# Fitting a nanobody to the helices of VapC

How does a protein grip a surface that mixes greasy side chains with exposed backbone? Hydrocarbon needs a partner of matching shape, while a backbone polar group that loses its water usually needs a hydrogen bond in return. This site on the bacterial ribonuclease VapC presents both, across several helices and the loops beside them.

The binder is a nanobody, and each trial mutates the running best, which begins as the starting design. However plausible they look, all structures and binding effects here are computed, not measured.

Target: MIVLDTSVISEIFRPSPEPRVVEWLVSLTGDVAITSIALAELLAGVRRLPDGRRKDELAQRIGEAIAPYRGSRSVLAFDDDAAERYAEVLVSREAAGAPVGTAEAQIAAICLAHGATCATRNVKDFQHTGVELVDPWKGDA

Starting nanobody: QVQLVESGGGLVQAGGSLRLSCAASGFTSNSYNMAWYRQAPGKEREWVAAIFAFFGIEKYADSVKGRFTISRDNAKNTVYLQMNSLKPEDTAVYYCYVSDSSGYWGQGTQVTVSA

A model of the two together, with the target as the first chain:
């Protein structure tokens, strides 16, 4: 299972996304998911845009893209299994001297609970969490 | 076993149009990514257009944006590439690519755009 974080999701909604990331996404096999945390960040990011046509169009595109997957196994919740992994992530990062942001810790915890690889542009934000990572921008899968 | 069959290639004058088809069979689900790639003589294979299964989004390389349209017919398990306003630079072998449990390539179809 590959979990796409907010950085990867945001890229595919850009007008001219990085071709390497597009090709990486095309090459994916097996199950692909996002976390409810990454979805929340994406939706909040859209709401922060200035009112106007760009905001309305982007909100509609994201809403249409996500609608088939709402309440499905493709949007992963922060549940009690993830809560146990979350505690481990926080302690591990603190022990490494590299405190982690709440959203990153929650995403990492969800990934660990599912045995998933996290695809992200921000690999450093997830180091020492125990999550398997891939950076689609670097072309190394 | 997955099989991909491209068709619709040929010779066309600059400014013309072609429609490529890729018929896919042997898939266990309809939740898969589909893409078109092309390879010109002496060049590396390059991405042209894609449909992502997870988001249902279509994306295009900058060199073809506004001229090419990718679409899919789920009932026929077929992906299309409508190519308009063709240029000599579009001359290449066009390959269908599908990712399901593995990555699969078609055999390719030649597109030649004469000046």
């Amino acid at each position: 299972m590959i979990v796409l974080d907010t950085s990867v999701i945001s890229e595919i909604f850009r007008p001219s996304p990085e071709p390497r990331v597009v090709e990486w996404l095309v090459s994916l096999t097996g199950d692909v998911a996002i976390t409810s945390i990454a979805l929340a960040e994406l939706l909040a990011g859209v709401r922060r845009l200035p009112d106007g046509r760009r905001k309305d169009e982007l909100a509609q595109r994201i809403g249409e893209a996500i609608a088939p997957y709402r309440g499905s196994r493709s949007v992963l919740a922060f549940d009690d299994d993830a809560a146990e992994r979350y505690a481990e992530v926080l302690v591990s990062r603190e022990a490494a001297g590299a405190p982690v942001g709440t959203a990153e810790a929650q995403i990492a915890a969800i990934c660990l609970a599912h045995g998933a690889t996290c695809a992200t542009r921000n690999v450093k934000d997830f180091q020492h969490t125990g999550v398997e990572l891939v950076d689609p921008w670097k072309g190394d899968a | 076993q997955v099989q991909l069959v491209e068709s619709g290639g040929g010779l066309v004058q600059a400014g013309g149009s072609l429609r490529l088809s890729c018929a896919a069979s042997g898939f266990t689900s309809n939740s898969y990514n589909m893409a078109w790639y092309r390879q010109a003589p002496g060049k590396e294979r390059e991405w042209v257009a894609a449909i992502f299964a997870f988001f249902g989004i279509e994306k295009y390389a900058d060199s073809v944006k506004g001229r090419f349209t990718i679409s899919r017919d789920n009932a026929k398990n077929t992906v299309y590439l409508q190519m308009n306003s063709l240029k000599p630079e579009d001359t290449a072998v066009y390959y269908c690519y599908v990712s399901d449990s593995s990555g699969y390539w078609g055999q390719g179809t030649q597109v030649t755009v004469s000046a």

Numbering runs sequentially along each chain, without an antibody scheme. Mutated residues always belong to the binder, and the residues they touch belong to the target.

## Around the target's Leu25 and Val26

Trial 1 is p.Asn33Asp/p.Tyr97Phe/p.Ser99Asp. Asn33 in CDR1 hydrogen-bonds to the backbone of Leu25 and Val26. In CDR3, Tyr97 rests on Val26, and Ser99 bonds to the backbone of Val26 and Leu28. Predicted binding goes down sharply, and no reliable pose emerges. Aspartate cannot donate hydrogen bonds to backbone carbonyls, a possible cause, though the three effects cannot be separated.

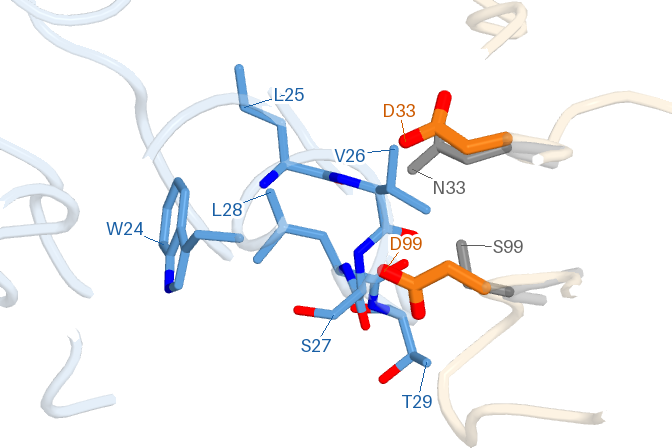
Mutations p.Ser99Asp/p.Asn33Asp laid onto the earlier pose near target residues Trp24 to Thr29, with old side chains gray, new ones orange and the target blue. In every panel, a dashed line is a polar contact in that particular model; the text follows the consensus of the predictions, so the two can differ.

Trial 2 is p.Phe52Gly/p.Asp100Asn. Phe52 in CDR2 covers Val22, Leu25 and Val26, while Asp100 makes a backbone-to-backbone hydrogen bond with Gly30. If tested, this pair is expected to come out behind the running best. Its placement is uncertain, but glycine would presumably leave the greasy patch uncovered.

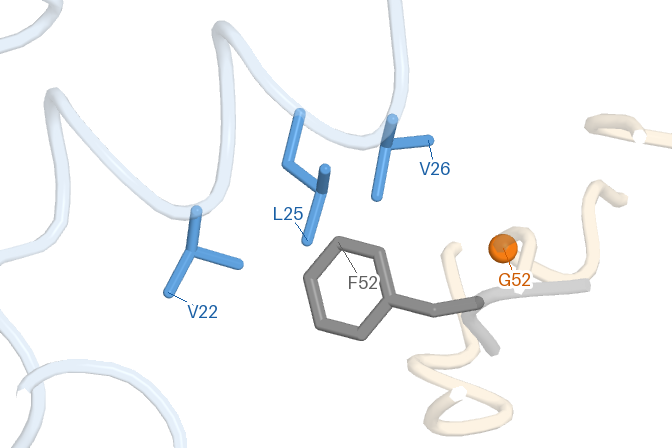
Mutation p.Phe52Gly beside the target's Val22, Leu25 and Val26.

Trial 3, p.Asn33Tyr/p.Ala50Ile, replaces the backbone-bonding Asn33 and an alanine that only grazes Val22 and Val26. With these mutations, the models suggest, the binder may well bind less avidly. No clear pose results. Both side chains grow, so crowding is plausible, as is the loss of asparagine's bonds.

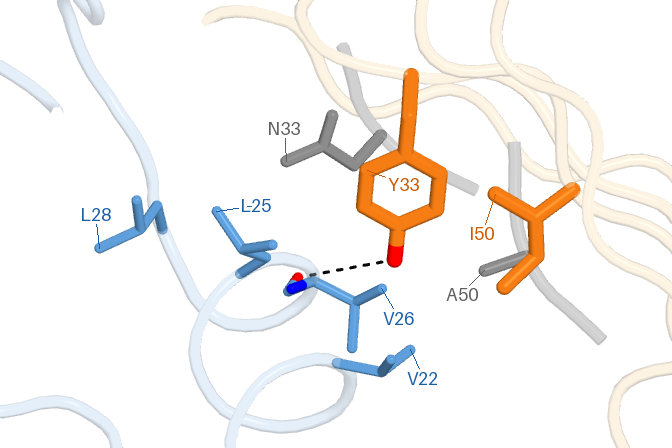
Mutations p.Asn33Tyr/p.Ala50Ile near the target's Val22, Leu25, Val26 and Leu28.

Trial 4 is p.Phe52Trp/p.Phe54Val/p.Tyr97Phe. Phe52 and Tyr97 both meet Val26. Phe54 lies against Val32, Ala33, Ile34, Tyr69 and Ser74, and its backbone bonds to Tyr69. The variant's predicted affinity sinks far below the running best. With no dependable pose, the cause is open: tryptophan may be too wide, or valine too short to replace a ring.

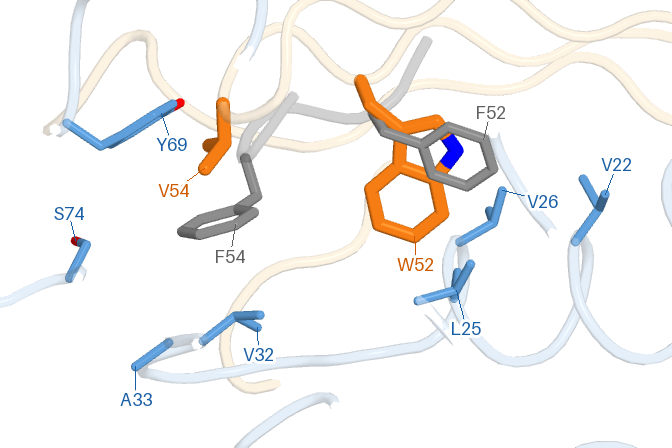
Mutations p.Phe54Val/p.Phe52Trp laid onto the earlier pose, near the target's Val22, Leu25, Val26, Val32 and Tyr69.

Trial 5, p.Phe52Met/p.Asp100Asn, again changes the ring over Val22, Leu25 and Val26 and the residue beside Gly30. Relative to the running best, computed affinity decreases, and the pose is unresolved. Flexible methionine may fit the patch poorly, but p.Asp100Asn, shared with trial 2, could be responsible in both.

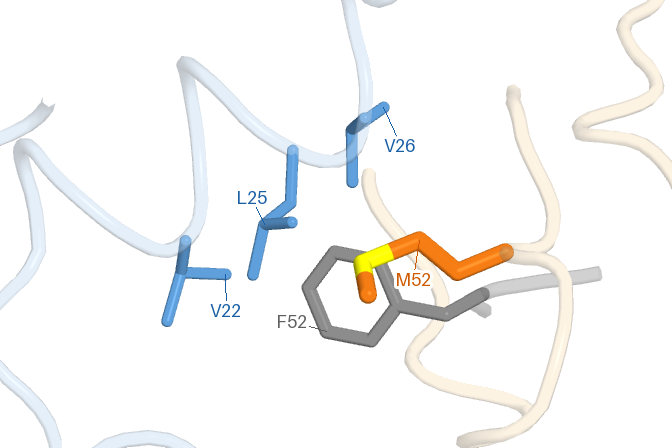
Mutation p.Phe52Met with the target's Val22, Leu25 and Val26.

Trial 6 is p.Ser99Tyr alone. The serine sits against Ser27 and bonds to the backbone of Val26 and Leu28. Predicted binding drops steeply, leaving no trustworthy pose. This loss belongs to one mutation, and the likeliest reading is that a ring has no room so close to the target's backbone.

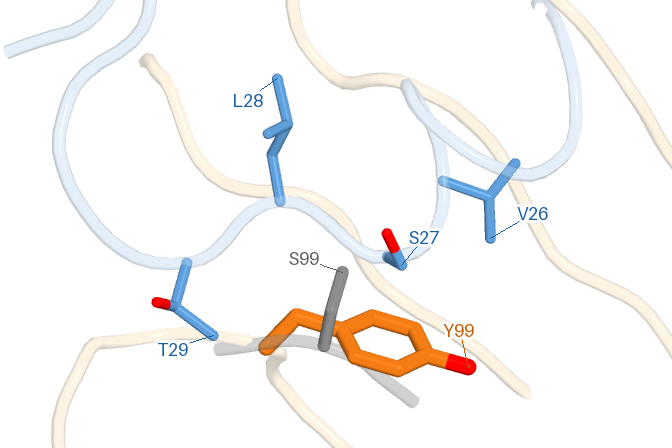
Mutation p.Ser99Tyr next to the target's Val26, Ser27, Leu28 and Thr29.

Trial 7 is p.Ala35Tyr/p.Ser99Trp/p.Ser101Tyr. Ala35 touches Val26, Ser99 holds the backbone there, and Ser101 brushes Thr29. In a test, this variant would be expected to finish far behind the running best. It has no settled pose. A ring at 99 could suffice to explain that, so we learn little about the other positions.

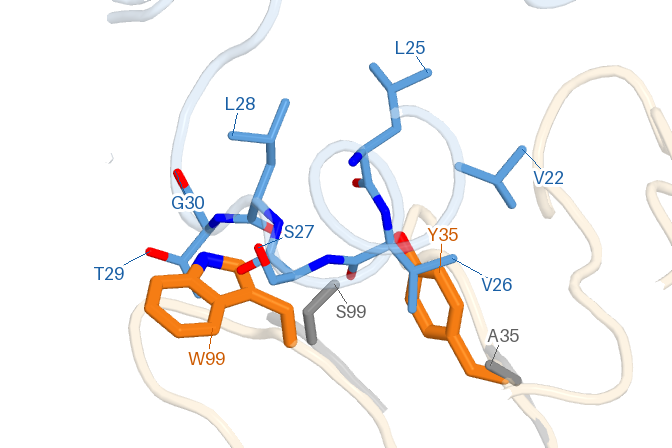
Mutations p.Ser99Trp/p.Ala35Tyr laid onto the earlier pose, near the target's Val22 and Leu25 to Gly30.

Trial 8 is p.Phe52Leu, a lone change to the ring over Val22, Leu25 and Val26. With it, the binder is predicted to bind far more avidly, and this becomes the running best. Leu52 keeps Leu25 and Val26 but trades Val22 for Ile12. Its forked tip probably nests among these aliphatic side chains better than a flat ring does, which points to shape as well as greasiness.

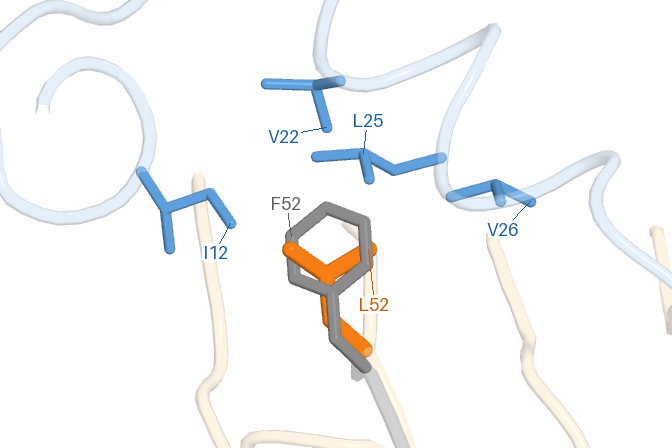
Mutation p.Phe52Leu among the target's Ile12, Val22, Leu25 and Val26.

## The target's Ile12 and Phe13, and the CDR3 edge

Trial 9 is p.Leu52Ile/p.Lys59Arg/p.Asp100Thr. Leu52 spans Ile12, Leu25 and Val26. Lys59 bonds to the backbone of Ile12 and Arg14, touches Pro17, and lies near the like-charged Arg61. Asp100 now only skims Thr29. Modelled affinity falls far below the running best, with no credible pose. Isoleucine branches closer to the backbone than leucine and may fit badly, or arginine may disturb lysine's bonds.

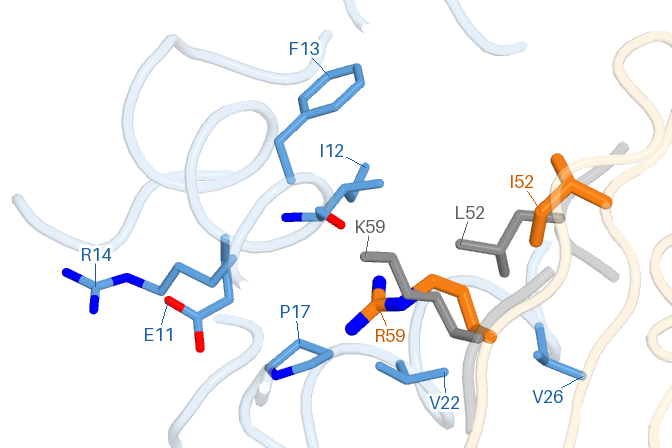
Mutations p.Lys59Arg/p.Leu52Ile laid onto the earlier pose, near the target's Ile12, Phe13, Arg14, Pro17 and Val26.

Trial 10 is p.Ile57Leu/p.Ser102Glu. Ile57 leans on Phe13, and Ser102 hardly reaches Thr29. Against the running best, predicted affinity is roughly maintained, and neither mutation is kept. Leu57 adds a contact with Ile12, and the binder's Phe55 gains one with Ile66, while Glu102 stays peripheral. The extra packing brings no evident benefit.

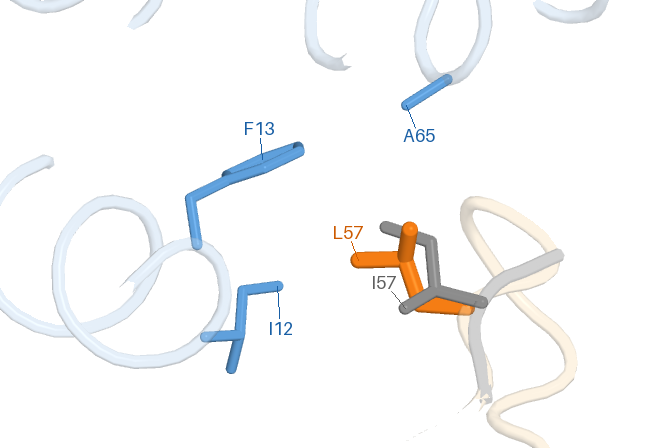
Mutation p.Ile57Leu beside the target's Ile12, Phe13 and Ala65.

Trial 11 is p.Ile57Leu/p.Ser99Ala/p.Ser101Arg. Ile57 touches Phe13, Ser99 now bonds to the backbone from Val26 through Leu28, and Ser101 grazes Thr29. Predicted binding goes up, and all three mutations carry forward. Leu57 again reaches Ile12, Arg101 stays marginal, and Ala99 keeps the Ser27 contact without serine's hydrogen bonds. No mutation can take sole credit, but smallness seems to matter more at 99 than a hydroxyl does.

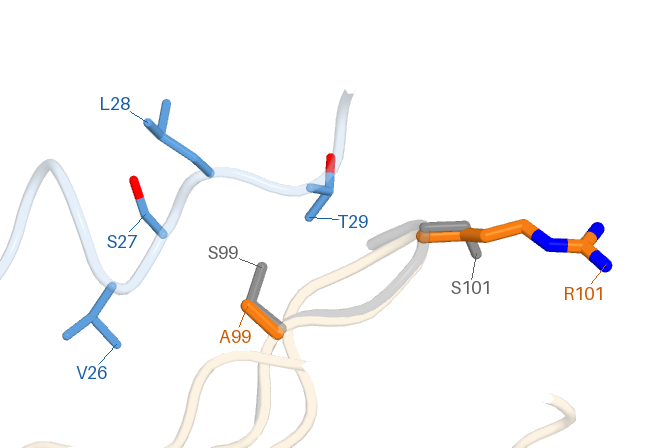
Mutations p.Ser99Ala/p.Ser101Arg along the target's Val26, Ser27, Leu28 and Thr29.

## The Val26 surround and the CDR2 contacts

Trial 12, p.Ala35Val/p.Tyr97Thr, changes two residues that flank Val26. If tested, it should land far behind the running best, according to the prediction. The pose is indeterminate. Valine may crowd a space suited to alanine, while threonine may cover much less than tyrosine's ring.

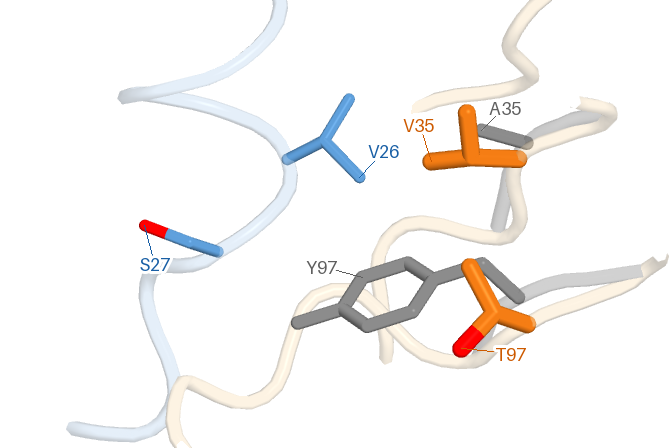
Mutations p.Tyr97Thr/p.Ala35Val laid onto the earlier pose at the target's Val26 and Ser27.

Trial 13 is p.Asn33Arg/p.Phe54Leu/p.Asp100Phe. Asn33 now bonds to the backbone of Leu25, Val26 and Leu28. Phe54 touches Val32, Tyr69 and Ser74, and Asp100 skims Thr29. With these changes, the modelled binder may well bind far less avidly, and it cannot be placed reliably. Arginine is probably too long to copy asparagine's bonds, and leucine may underfill the ring's site.

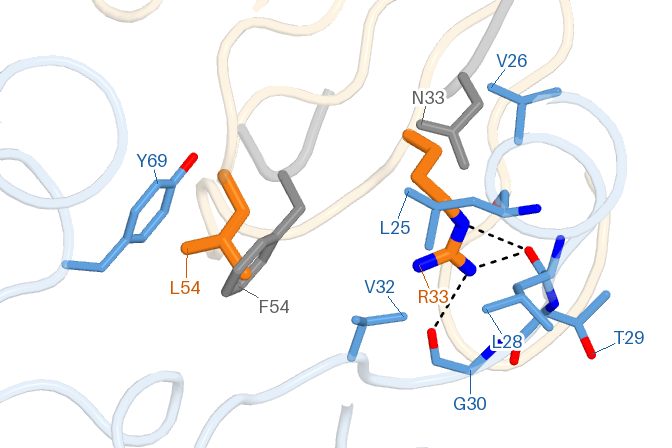
Mutations p.Asn33Arg/p.Phe54Leu near the target's Leu25, Val26, Leu28, Val32 and Tyr69.

Trial 14 is p.Phe55Val/p.Lys59Gln/p.Tyr97His. Phe55 reaches Leu4, Ile12, Phe13 and Ala65, Lys59 bonds to the Ile12 backbone, and Tyr97 lies on Val26. The variant's computed affinity sinks well below the running best, without a convincing pose. Lost hydrophobic cover is a reasonable guess, and any relief from removing a positive charge near Arg61 fails to compensate.

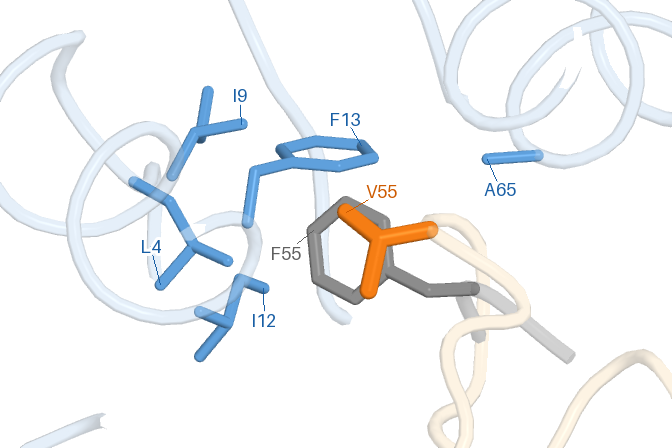
Mutation p.Phe55Val facing the target's Leu4, Ile9, Ile12, Phe13 and Ala65.

Trial 15, p.Leu52Phe, restores the original ring where leucine touches Ile12, Leu25 and Val26. With the running best as reference, predicted affinity decreases. Phe52 regains Val22 and loses Ile12, and the binder's Ala53 gains a backbone hydrogen bond to Tyr69. Leucine is favored despite that bond, supporting the idea that its fit toward Ile12 matters.

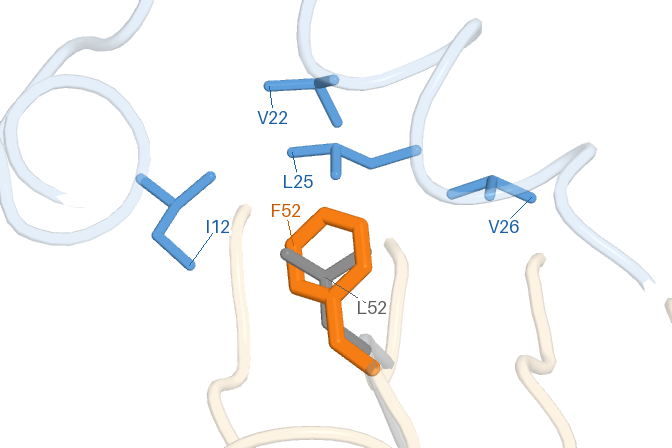
Mutation p.Leu52Phe among the target's Ile12, Val22, Leu25 and Val26.

## The periphery and the aromatic contacts

Trial 16 is p.Met34Ala/p.Asp100Tyr. Met34 has only glancing contact with Val26, as Asp100 does with Thr29. Predicted binding rises, and both mutations join the running best. The new residues remain just as peripheral, so the contacts do not explain the gain.

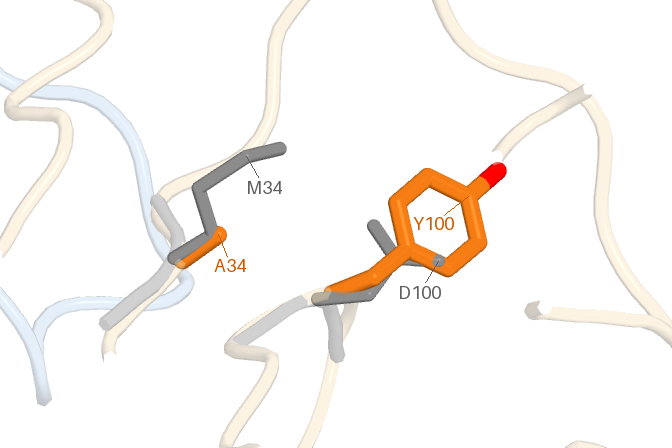
Mutations p.Asp100Tyr/p.Met34Ala, with no target residue close enough to be drawn.

Trial 17 is p.Asn33Phe/p.Phe54Val/p.Tyr97Trp. Asn33 holds the backbone of Leu25, Val26 and Leu28, Phe54 fills the site between Val32 and Tyr69, and Tyr97 covers Val26 and Ser27. Put to the test, this variant is expected to trail the running best by a wide margin. No firm pose emerges. Phenylalanine cannot supply asparagine's side-chain bonds, though either other mutation could also contribute.

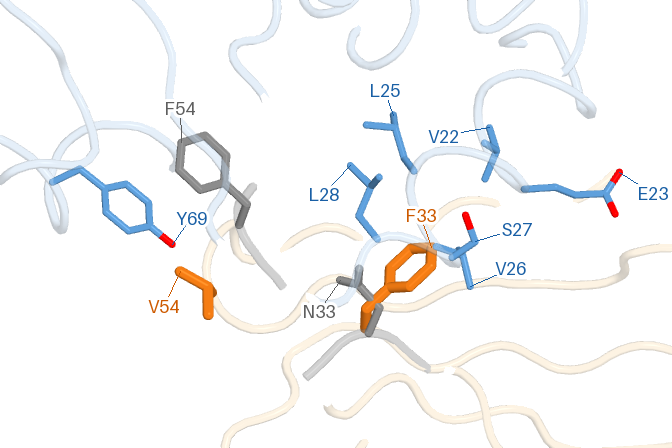
Mutations p.Phe54Val/p.Asn33Phe laid onto the earlier pose, near the target's Leu25, Val26, Leu28 and Tyr69.

Trial 18 is p.Leu57Trp/p.Tyr97Phe. Leu57 rests on Phe13, and Tyr97 on Val26 and Ser27. With this pair, the binder is predicted to bind less avidly. Trp57 touches Ile12, Phe13 and Ala65, and Phe97 keeps tyrosine's partners. These contacts do not account for the loss, which might reflect an oversized tryptophan or the missing hydroxyl.

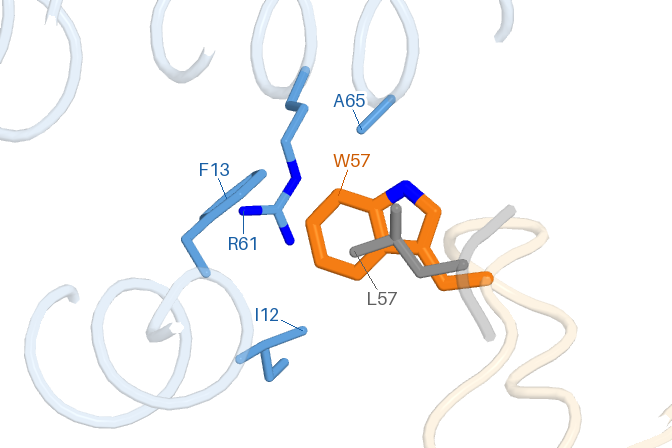
Mutation p.Leu57Trp beside the target's Ile12, Phe13, Arg61 and Ala65.

## What VapC wants from a binder

The overall best comes from trial 16 and carries p.Met34Ala/p.Phe52Leu/p.Ile57Leu/p.Ser99Ala/p.Asp100Tyr/p.Ser101Arg. It is predicted to bind far better than the starting design, through a confidently modelled interface.

Final nanobody: QVQLVESGGGLVQAGGSLRLSCAASGFTSNSYNAAWYRQAPGKEREWVAAILAFFGLEKYADSVKGRFTISRDNAKNTVYLQMNSLKPEDTAVYYCYVAYRSGYWGQGTQVTVSA

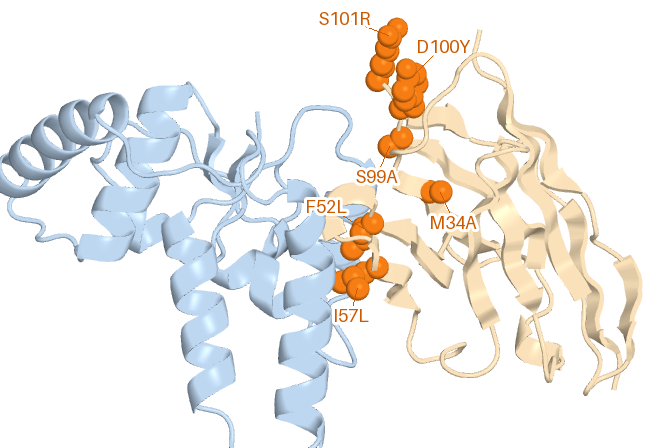
The whole final complex, with the target pale blue, the binder pale orange and side chains that differ from the start as orange spheres.

The predictions favor a close hydrophobic fit edged with hydrogen bonds to the target's backbone. The clearest preferences on the binder are leucine over phenylalanine at 52, meeting the target's Ile12, Leu25 and Val26, and a small residue at 99, against its Ser27.

They also favor keeping Asn33 for the backbone bonds, and little Ala35 and aromatic Tyr97 around the target's Val26. Phe54 covers the patch between Val32 and Tyr69, Phe55 reaches Leu4, Ile12 and Phe13, an aliphatic residue at 57 meets Phe13, and Lys59 bonds to the Ile12 backbone. These positions were only changed in combinations, so each preference is less certain. In the framework, the binder's Trp47 and Tyr37 cover the target's Pro19, Val22 and Glu23, while its Asp62 and Lys65 bond to Ser16 and the Pro15 backbone. None of those four was varied.

The predictions argue against rings at 99 and, more tentatively, against replacing Asn33, enlarging Ala35 or shrinking the rings at 54, 55 and 97. Added bulk and extra contacts are no guarantee of better predicted binding here, where the largest gain comes from a smaller side chain.